Target, 3-hydroxyanthranilate 3,4-dioxygenase: MERPVRVRTWVEENRDSFLPPVCNKLLHKEQLKVMFIGGPNIRKDYHIEEGEEVFYQLQGDMVLQVLERGKHRDVAIQQGEIFLLPAGIPHSPQRFANTVGLVIERRRLKTELDGLRYYVGNTTDVLFEKWFYCEDLGTQLAPIIQEAERGHVAVAAGGLLCGDHGGTAPEPDPR

Starting antibody Fv: VH: EVQLQQSGAELVKAGASVKLSCPASGLSVNTEFIHWVKQRPEQGLEWIGRIVMKFSLIKFDPKFQGKATITADTSSNTAYLQLSSLTSEDTAVYYCARQGPFRLDYWGQGTTLTVSS VL: DIQMTQSSSSFSVSLGDRVTITCKATEDIDEWLAWYQQKPGSAPRLLISGATTLATGVPSRFSGSGSGKDYTLSITSLQTEDVATYYCQQSRSSVWTFGGGTKLEIK

Predicted structure:
């Protein structure tokens, strides 16, 4: 049994982990994934998972873009606010520089798949999607994003990408 | 290098409005928070508010609601503070500053606003 | 909103002194506190974040401490360049607030 962690102290000691290219650090990683995430990270891909996710902003705000009941919606999560994302809702986290959030999700069951999806512009029409068994989302997302970019999705603006999911995002393709 | 190069001193009549600029380099106003801070002559620092331009996320100290408007322009990478219905109480130096982790780590040199009758 | 109070607006000090500046919050801010130094005619400069962590380039004679609602900035062996006004600031809530400032003046 690990000792309780003073969150502020731990975040300060690890603050380089919340900057690009990494942007996140897991505090707990077994059945519950408990991670702290910084920024900036502005992304167009949507993630779908069968579990619920908890979002809490320790410092600064974020925007969680969702597709709920066939409509795009921006969920602003301000500093000090907590939000429960229900299972199966496509979502795309938008994070800003020098912010820190907490995300809690669970390890996947063997029968569960995660989805990565891009929409056509601001429509609800799917441009690209791929479903996969998620063991380590951080390392698994980059190849899928590269696949989408090669054939289907142009990345219009550059920037460092880092994930809510424990990995280094690929460098943007300047098309 | 992060730099916040604030506009020069302003002399403005009471009752008018003014728009102060904070051009930035070494950071992006689209993805980083810029804060505004007021300091009256011989007085302390007052936090006005902050903005990040992506999704126009703005927060003010309630005492500046209705007095101040914070905006940003991503094409010029500039944050702005607009002050309306100026009075002598608005005579101050106005700083812009970048939000670092849990603090303000880079500050502009300040713009002195003088409100005349 | 969380209010920050620095009980002393000024101190008369001598070179070489140990100086202690205090800051009190109306609510527990869990060490989400920064200290800034400001000299006349200049913008503030970050000294300490997280109540205790020195910013890059800040001399080790500066230190911060405290918890809950009560915080302290200490300067050991005061030097001429330390004559300035010092502000605390909380970032615990979404509305950030400064203390009223404490000015150090040479006797």
């Amino acid at each position: 049994m690990e000792r309780p962690v003073r969150v502020r102290t731990w975040v300060e000691e690890n603050r380089d982990s919340f900057l690009p290219p990494v942007c996140n650090k897991l505090l707990h990683k077994e059945q519950l994934k408990v991670m702290f995430i910084g920024g900036p990270n502005i992304r167009k891909d949507y993630h779908i998972e069968e579990g619920e996710e908890v979002f809490y902003q320790l410092q600064g705000d974020m925007v969680l873009q969702v597709l709920e009941r066939g409509k795009h919606r921006d969920v602003a999560i301000q500093q000090g606010e907590i939000f429960l994302l229900p299972a199966g809702i496509p979502h795309s986290p938008q994070r800003f520089a020098n912010t820190v959030g907490l995300v809690i999700e669970r390890r996947r069951l063997k029968t569960e798949l995660d989805g990565l999806r891009y929409y056509v512009g601001n429509t609800t029409d799917v441009l690209f999607e791929k479903w996969f068994y998620c063991e380590d989302l951080g390392t698994q997302l980059a190849p899928i994003i590269q696949e989408a970019e090669r054939g289907h999705v142009a990345v219009a603006a550059g920037g460092l990408l880092c994930g809510d999911h424990g990995g280094t995002a690929p460098e943007p393709d300047p098309r | 290098e992060v730099q916040l190069q604030q506009s020069g001193a302003e002399l403005v009549k009471a009752g008018a409005s003014v728009k102060l600029s904070c051009p930035a380099s070494g950071l992006s106003v689209n993805t980083e928070f810029i804060h505004w801070v007021k300091q009256r002559p011989e007085q302390g620092l007052e936090w006005i508010g902050r903005i990040v331009m992506k999704f126009s996320l703005i927060k003010f100290d309630p005492k500046f609601q209705g007095k101040a408007t914070i905006t940003a322009d991503t094409s010029s990478n500039t944050a702005y503070l607009q002050l309306s219905s100026l009075t002598s109480e608005d005579t101050a130096v106005y700083y812009c500053a970048r939000q670092g982790p849990f603090r303000l780590d880079y500050w502009g040199q300040g713009t002195t606003l003088t409100v005349s009758s | 909103d969380i209010q920050m109070t620095q009980s002393s607006s000024s101190f008369s000090v001598s070179l070489g002194d140990r100086v202690t500046i205090t800051c009190k919050a109306t609510e527990d801010i869990d060490e989400w506190l920064a200290w800034y130094q400001q000299k006349p005619g200049s913008a503030p400069r970050l000294l300490i974040s997280g109540a205790t962590t020195l910013a890059t380039g800040v001399p080790s004679r500066f230190s911060g401490s405290g918890s809950g609602k009560d915080y302290t900035l200490s300067i050991t062996s005061l030097q001429t360049e330390d004559v300035a006004t010092y502000y605390c600031q909380q970032s615990r809530s979404s509305v950030w607030t400064f203390g009223g400032g404490t000015k150090l003046e040479i006797k």

The site spanned helix, strand and loop residues of the target. CDR-H1 and CDR-H2 gathered around target Phe96, Ala97 and Asp61, while CDR-H3 reached Val11, Glu12, Arg15, Gln59 and Asn98. The light chain met target Arg6, Arg8, Leu58 and Gln79. Binder residues are labelled heavy or light throughout, and each chain is numbered sequentially.

All structures, gains, losses and ties described here were computed, not measured.

## Step 1: heavy F102L, light G50D

Heavy F102L with light G50D scored far below the starting design. Heavy Phe102, in CDR-H3, had rested against target Val11, Glu12 and Gln59, with a backbone hydrogen bond to Gln59. Light Gly50, in CDR-L2, had bonded to target Arg8 through its backbone.

The variant could not be placed reliably, so its contacts were unknown. Losing the aromatic ring or crowding the glycine site could each have been responsible. Neither mutation was kept.

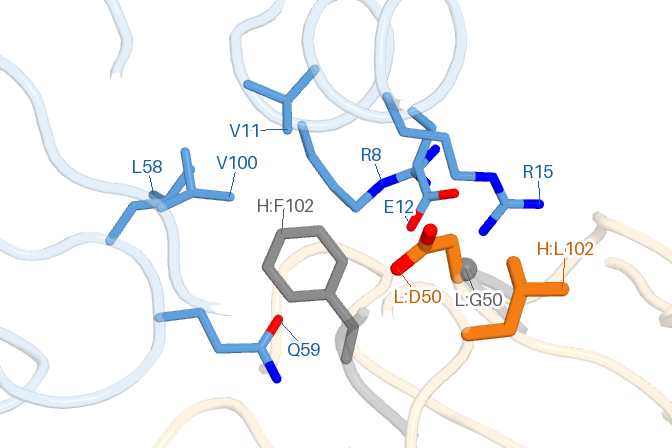
Heavy F102L and light G50D overlaid on the earlier pose, with old side chains in gray, new ones in orange and target residues, including Arg8, Val11, Glu12 and Gln59, in blue. The close-ups each come from a single predicted structure, whose polar contacts are dashed; some don't hold up in repeat predictions, and the text doesn't count them.

## Step 2: heavy R103S

Heavy R103S was predicted to be neutral. This CDR-H3 arginine had sat near the like-charged target Arg15, whereas serine made no lasting contact. Heavy Pro101 also lost its packing on target Asn98, and light Asp30 its backbone bond to Arg8. Those losses may have offset any relief from repulsion. The starting design remained the incumbent.

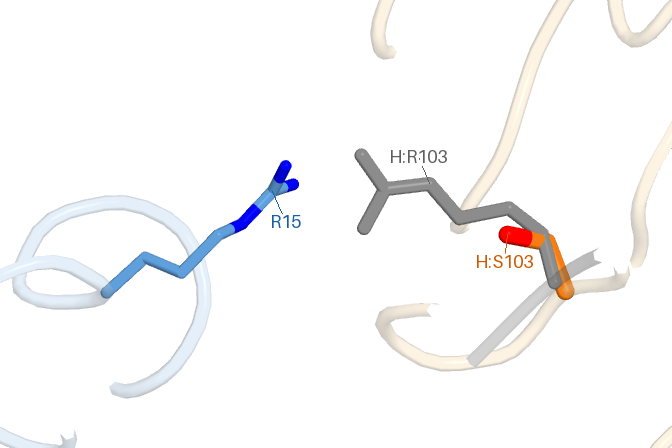
Heavy R103S beside target Arg15.

## Step 3: heavy K54L, light R92T

The pairing of heavy K54L and light R92T scored level with the incumbent and was not retained. In CDR-H2, leucine lay against target Ile42 and Phe96 as lysine had, suggesting that a hydrocarbon stretch was enough there. In CDR-L3, threonine preserved the backbone hydrogen bond to target Gln79. Added contacts elsewhere, with target Asp61, Gln78 and Gln79, brought no net gain.

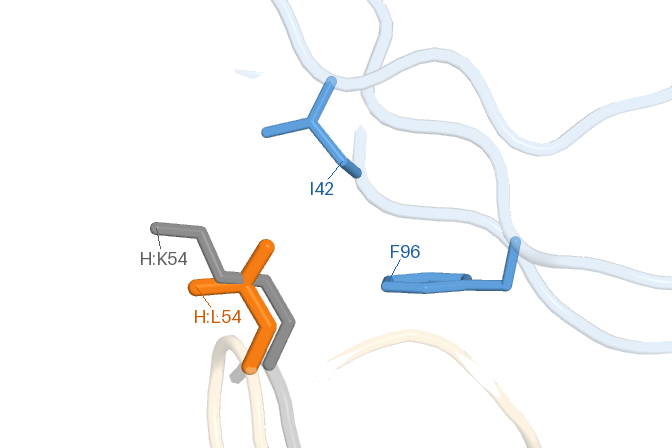
Heavy K54L with target Ile42 and Phe96.

## Step 4: heavy E32Y, G100T

Together, heavy E32Y and G100T were predicted to be strongly deleterious. Heavy Glu32 in CDR-H1 had leaned on target Ala97, and heavy Gly100 in CDR-H3 had only grazed Gln59 and Asn98. No dependable pose emerged for the variant. Glycine permits tight approaches and backbone angles that threonine disfavors, which offered one explanation, though the bulky tyrosine could also have contributed. The incumbent stood.

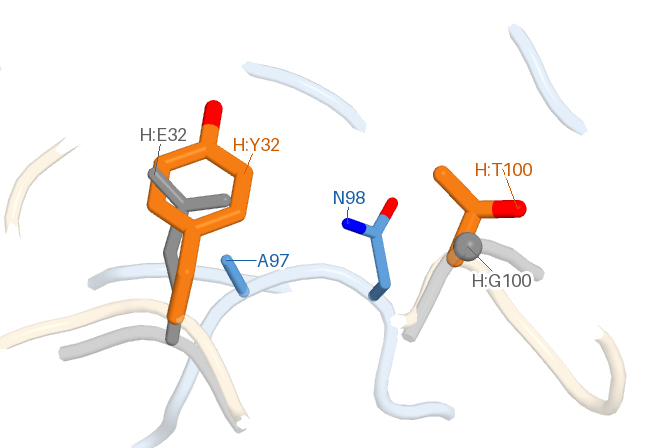
Heavy E32Y and G100T superimposed on the earlier pose, near target Ala97 and Asn98.

## Step 5: heavy P101L

Heavy P101L scored above the incumbent and replaced it. Leucine touched the same target residues as proline, Arg15 and Asn98. Next door, heavy Phe102 gained packing against target Arg8, while light Glu31 traded its packing on that arginine for a backbone hydrogen bond. A larger nonpolar side chain, or release from proline's rigid ring, may have let CDR-H3 settle more favorably.

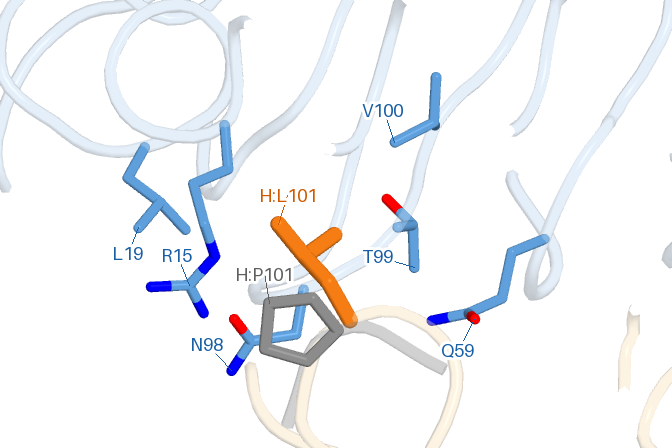
Heavy P101L among target Arg15, Leu19, Asn98 and Val100.

## Step 6: heavy G100L

Heavy G100L fell far below the new incumbent and was discarded. The glycine had by then formed a backbone hydrogen bond to target Gln59, while the leucine variant had no trustworthy placement. This single mutation suggested that the position needed glycine's small size or flexibility, a reading that also fitted the threonine in step 4.

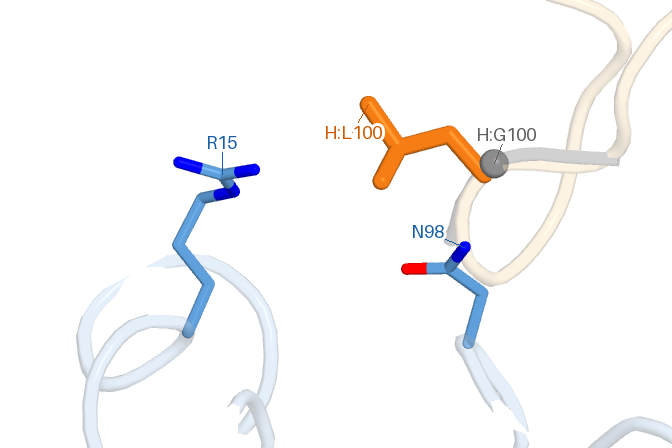
Heavy G100L near target Arg15 and Asn98.

## Step 7: heavy T31G, light W32F

Combining heavy T31G with light W32F was predicted to be deleterious, and the incumbent stayed. Heavy Gly31 in CDR-H1 kept threonine's main-chain hydrogen bond with target Ala97. Light Phe32 in CDR-L1 covered target Arg8 and Leu58, as tryptophan had. The contacts therefore did not explain the decline. Glycine might have loosened CDR-H1, but neither mutation was tested alone.

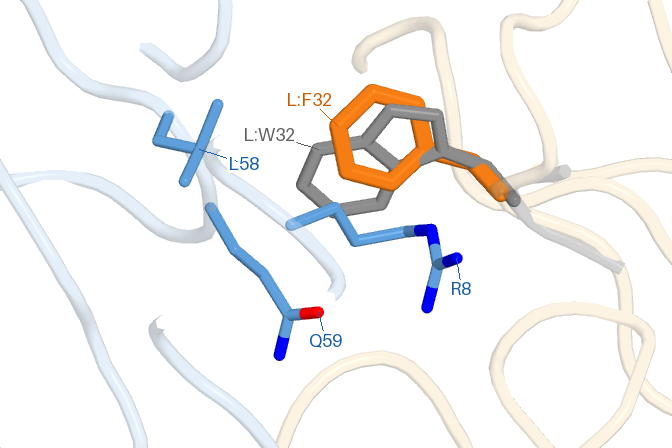
Light W32F with target Arg8, Leu58 and Gln59.

## Step 8: heavy F102K

Heavy F102K scored far below the incumbent and was dropped. The phenylalanine had been nestled among target Arg8, Val11, Glu12 and Gln59, and with lysine the complex could not be modelled with confidence. Although Glu12 offered a possible charge partner, this surface seemed to favor a broad ring lying across the nonpolar parts of its side chains. That agreed with step 1, where leucine had been tried alongside another mutation.

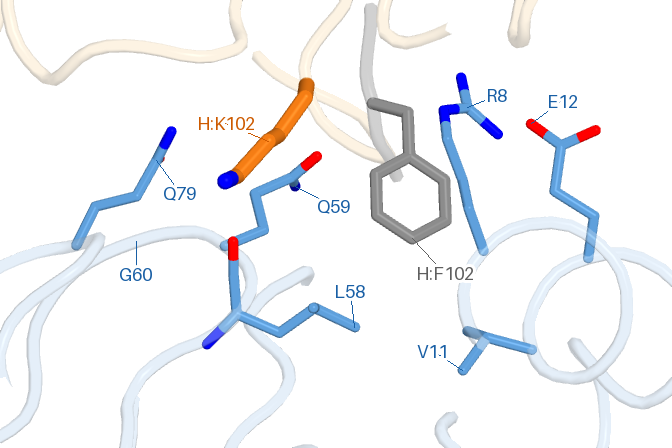
Heavy F102K laid onto the earlier pose, amid target Arg8, Val11, Glu12 and Gln59.

## Step 9: heavy L57G, light G50L

The prediction for heavy L57G plus light G50L was strongly deleterious. Heavy Leu57 in CDR-H2 had contacted target Val63 and Phe96, and light Gly50 had just brushed Arg8 and Glu12. The variant's pose was too uncertain to interpret. Lost hydrophobic packing and added bulk beside the target helix were both plausible causes, the latter echoing step 1. Neither mutation went forward.

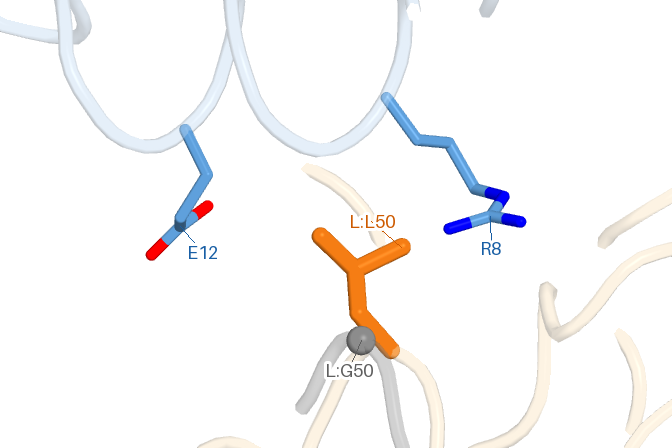
Light G50L beside target Arg8 and Glu12.

## Step 10: heavy L57I, light R92G

Heavy L57I and light R92G were predicted to be neutral as a pair, leaving the incumbent in place. Isoleucine maintained the packing on target Val63 and Phe96 and added Asp61. Light Gly92 gave up the hydrogen bond to target Gln79 and made only glancing contact, while the contacts around Arg8 gained in step 5 reverted. Either both mutations were tolerated or their effects cancelled.

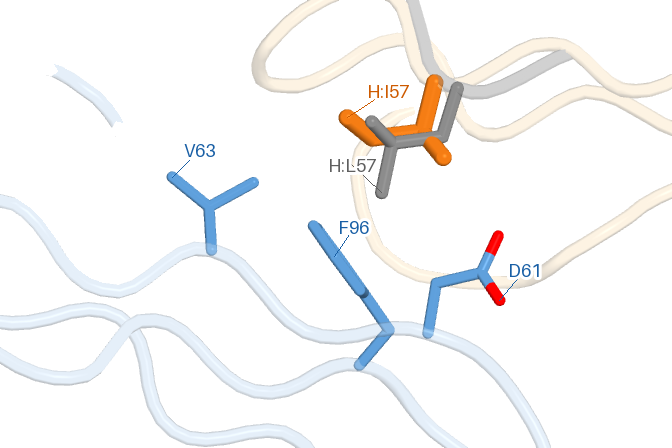
Heavy L57I with target Asp61, Val63 and Phe96.

## Step 11: heavy L101I, light W32F

Heavy L101I with light W32F was predicted to be beneficial, and both entered the incumbent. Isoleucine retained leucine's contacts with target Arg15 and Asn98, extended to Leu19 and Val100, and made a backbone hydrogen bond to Arg15. Light Phe32 again matched tryptophan's contacts with target Arg8 and Leu58. Elsewhere, heavy Arg103 came to lie against target Arg15, and light Glu31 against Arg8.

Isoleucine's branching may have suited the nonpolar patch at Leu19 and Val100. The gain still belonged to the pair, since light W32F had a different partner in step 7 and its own effect remained unknown.

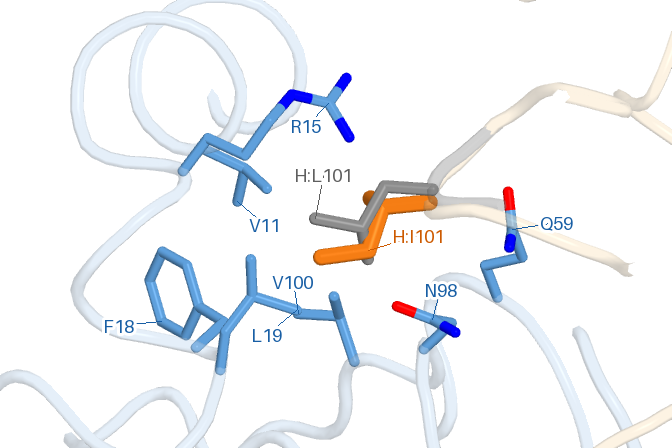
Heavy L101I among target Arg15, Phe18, Leu19, Asn98 and Val100.

## Step 12: heavy E32D, F33Y

With heavy E32D and F33Y, the design scored above the incumbent and took its place. In CDR-H1, the shorter heavy Asp32 still touched target Ala97. Heavy Phe33 had packed against target Phe96 and Thr99; tyrosine kept only the Thr99 packing but hydrogen-bonded to both the side chain and backbone of Asp61. Heavy Leu57 lost contact with target Val63.

A hydroxyl finding polar partners was the likeliest source of the gain, although the two mutations were not separated.

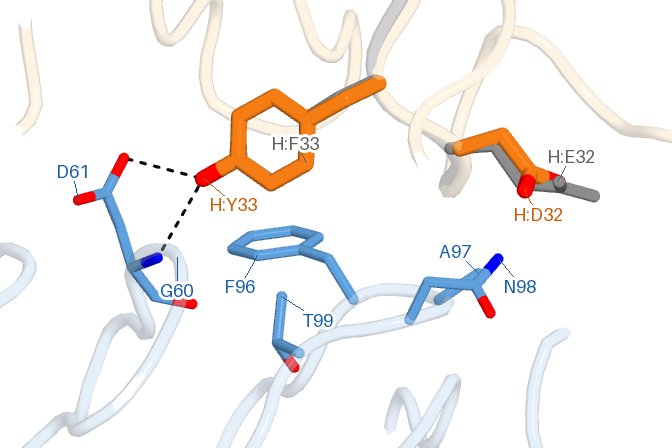
Heavy F33Y and E32D with target Asp61, Phe96, Ala97 and Thr99.

## Step 13: light T53E

Light T53E scored about the same as the incumbent and was not adopted. The CDR-L2 threonine had scarcely reached target Glu12, whereas glutamate packed against it. Bringing two acidic side chains together may have cancelled whatever the extra contact offered.

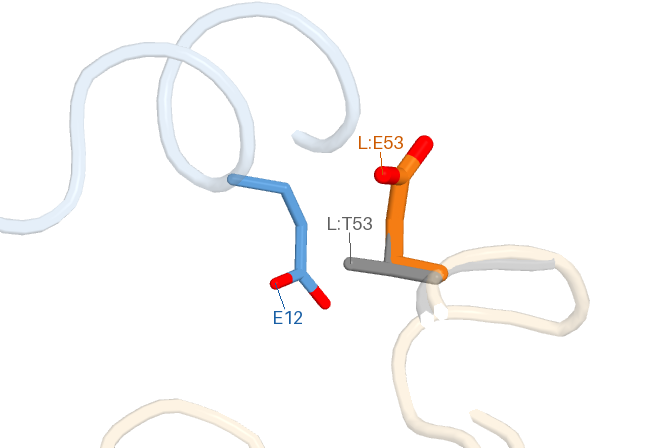
Light T53E beside target Glu12.

## Step 14: light F32L, S91G

Light F32L together with light S91G was predicted to be deleterious. Leucine stayed against target Arg8 but lost the ring's contact with Leu58. Glycine in CDR-L3 preserved the backbone bond to target Gln79. Nearby, light Asp30 lost its salt bridge to target Arg6 and light Glu31 its backbone bond to Arg8, though light Thr53 gained packing on Glu12.

An aromatic side chain may have been needed to span Arg8 and Leu58 and steady CDR-L1, but a looser CDR-L3 could also have mattered. The incumbent was unchanged.

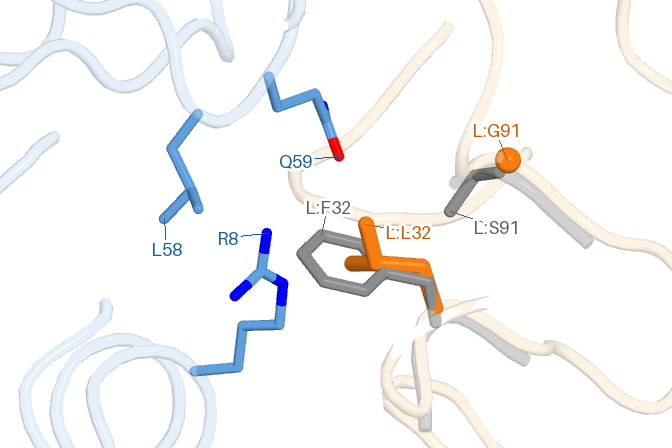
Light F32L and S91G near target Arg8, Leu58 and Gln59.

## Step 15: heavy I101Y, light E31K

Heavy I101Y with light E31K scored below the incumbent and was set aside. Tyrosine packed against target Arg15, Leu19, Asn98 and Val100 but lacked isoleucine's backbone bond to Arg15. Light Lys31 still touched target Arg8, yet placed a positive charge where glutamate had formed salt bridges with Arg6 and Arg8. Hydrogen bonds from light Ser49 and Gly50 to target Glu12 also disappeared, as did heavy Arg103's packing on Arg15. Charge repulsion was a reasonable explanation, with tyrosine's bulk a possible contributor.

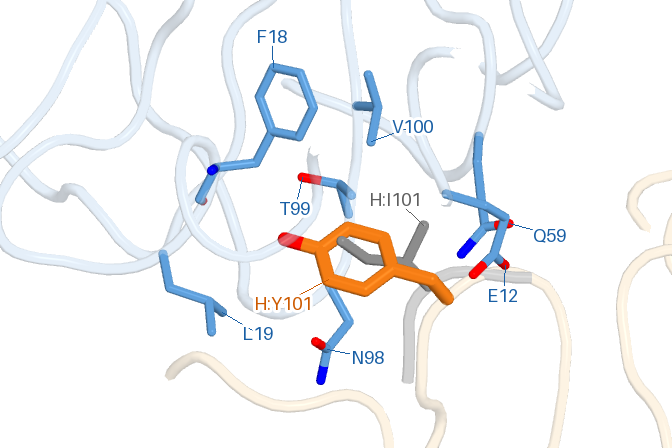
Heavy I101Y among target Phe18, Leu19, Asn98 and Val100.

## The final design and the target's preferences

The best design came from step 12: VH: EVQLQQSGAELVKAGASVKLSCPASGLSVNTDYIHWVKQRPEQGLEWIGRIVMKFSLIKFDPKFQGKATITADTSSNTAYLQLSSLTSEDTAVYYCARQGIFRLDYWGQGTTLTVSS VL: DIQMTQSSSSFSVSLGDRVTITCKATEDIDEFLAWYQQKPGSAPRLLISGATTLATGVPSRFSGSGSGKDYTLSITSLQTEDVATYYCQQSRSSVWTFGGGTKLEIK

It carried heavy E32D, F33Y and P101I with light W32F, scored far above the start, and had a confidently predicted interface.

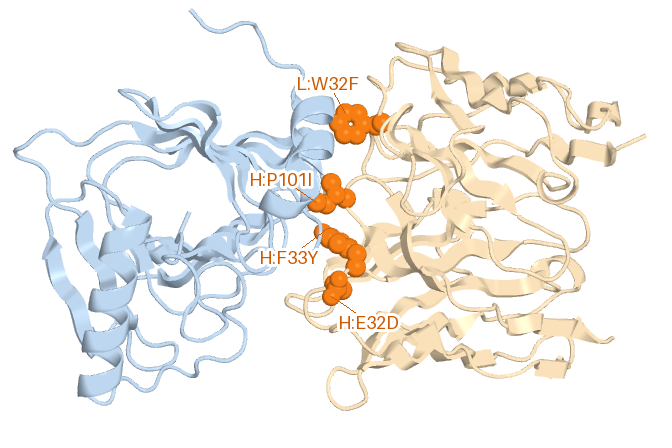
The final complex, with the target pale blue, the binder pale orange and side chains that differ from the start as orange spheres.

In CDR-H3, the predictions favored glycine at heavy 100, a branched hydrophobic residue at heavy 101 facing target Leu19 and Val100, and phenylalanine at heavy 102 against the helix bearing Arg8 and Val11. Single mutations showed that each of these positions mattered.

The remaining preferences rested on paired mutations and modelled contacts. Target Asp61 was served by hydrogen bonds from heavy Tyr33 and a salt bridge from heavy Arg50. Target Phe96 was covered by nonpolar surface from heavy 52, 54, 55 and 57. On the light chain, the predictions favored acids at 30 and 31 opposite target Arg6 and Arg8, and an aromatic ring at 32 reaching Leu58. Heavy 54 and 103 and light 53 and 92 appeared to tolerate the replacements tried.

The clearest things to avoid were bulk at heavy 100 and replacing the ring at heavy 102. With less certainty, the predictions also argued against enlarging light Gly50, stripping the side chain from heavy 57, or putting a positive charge at light 31.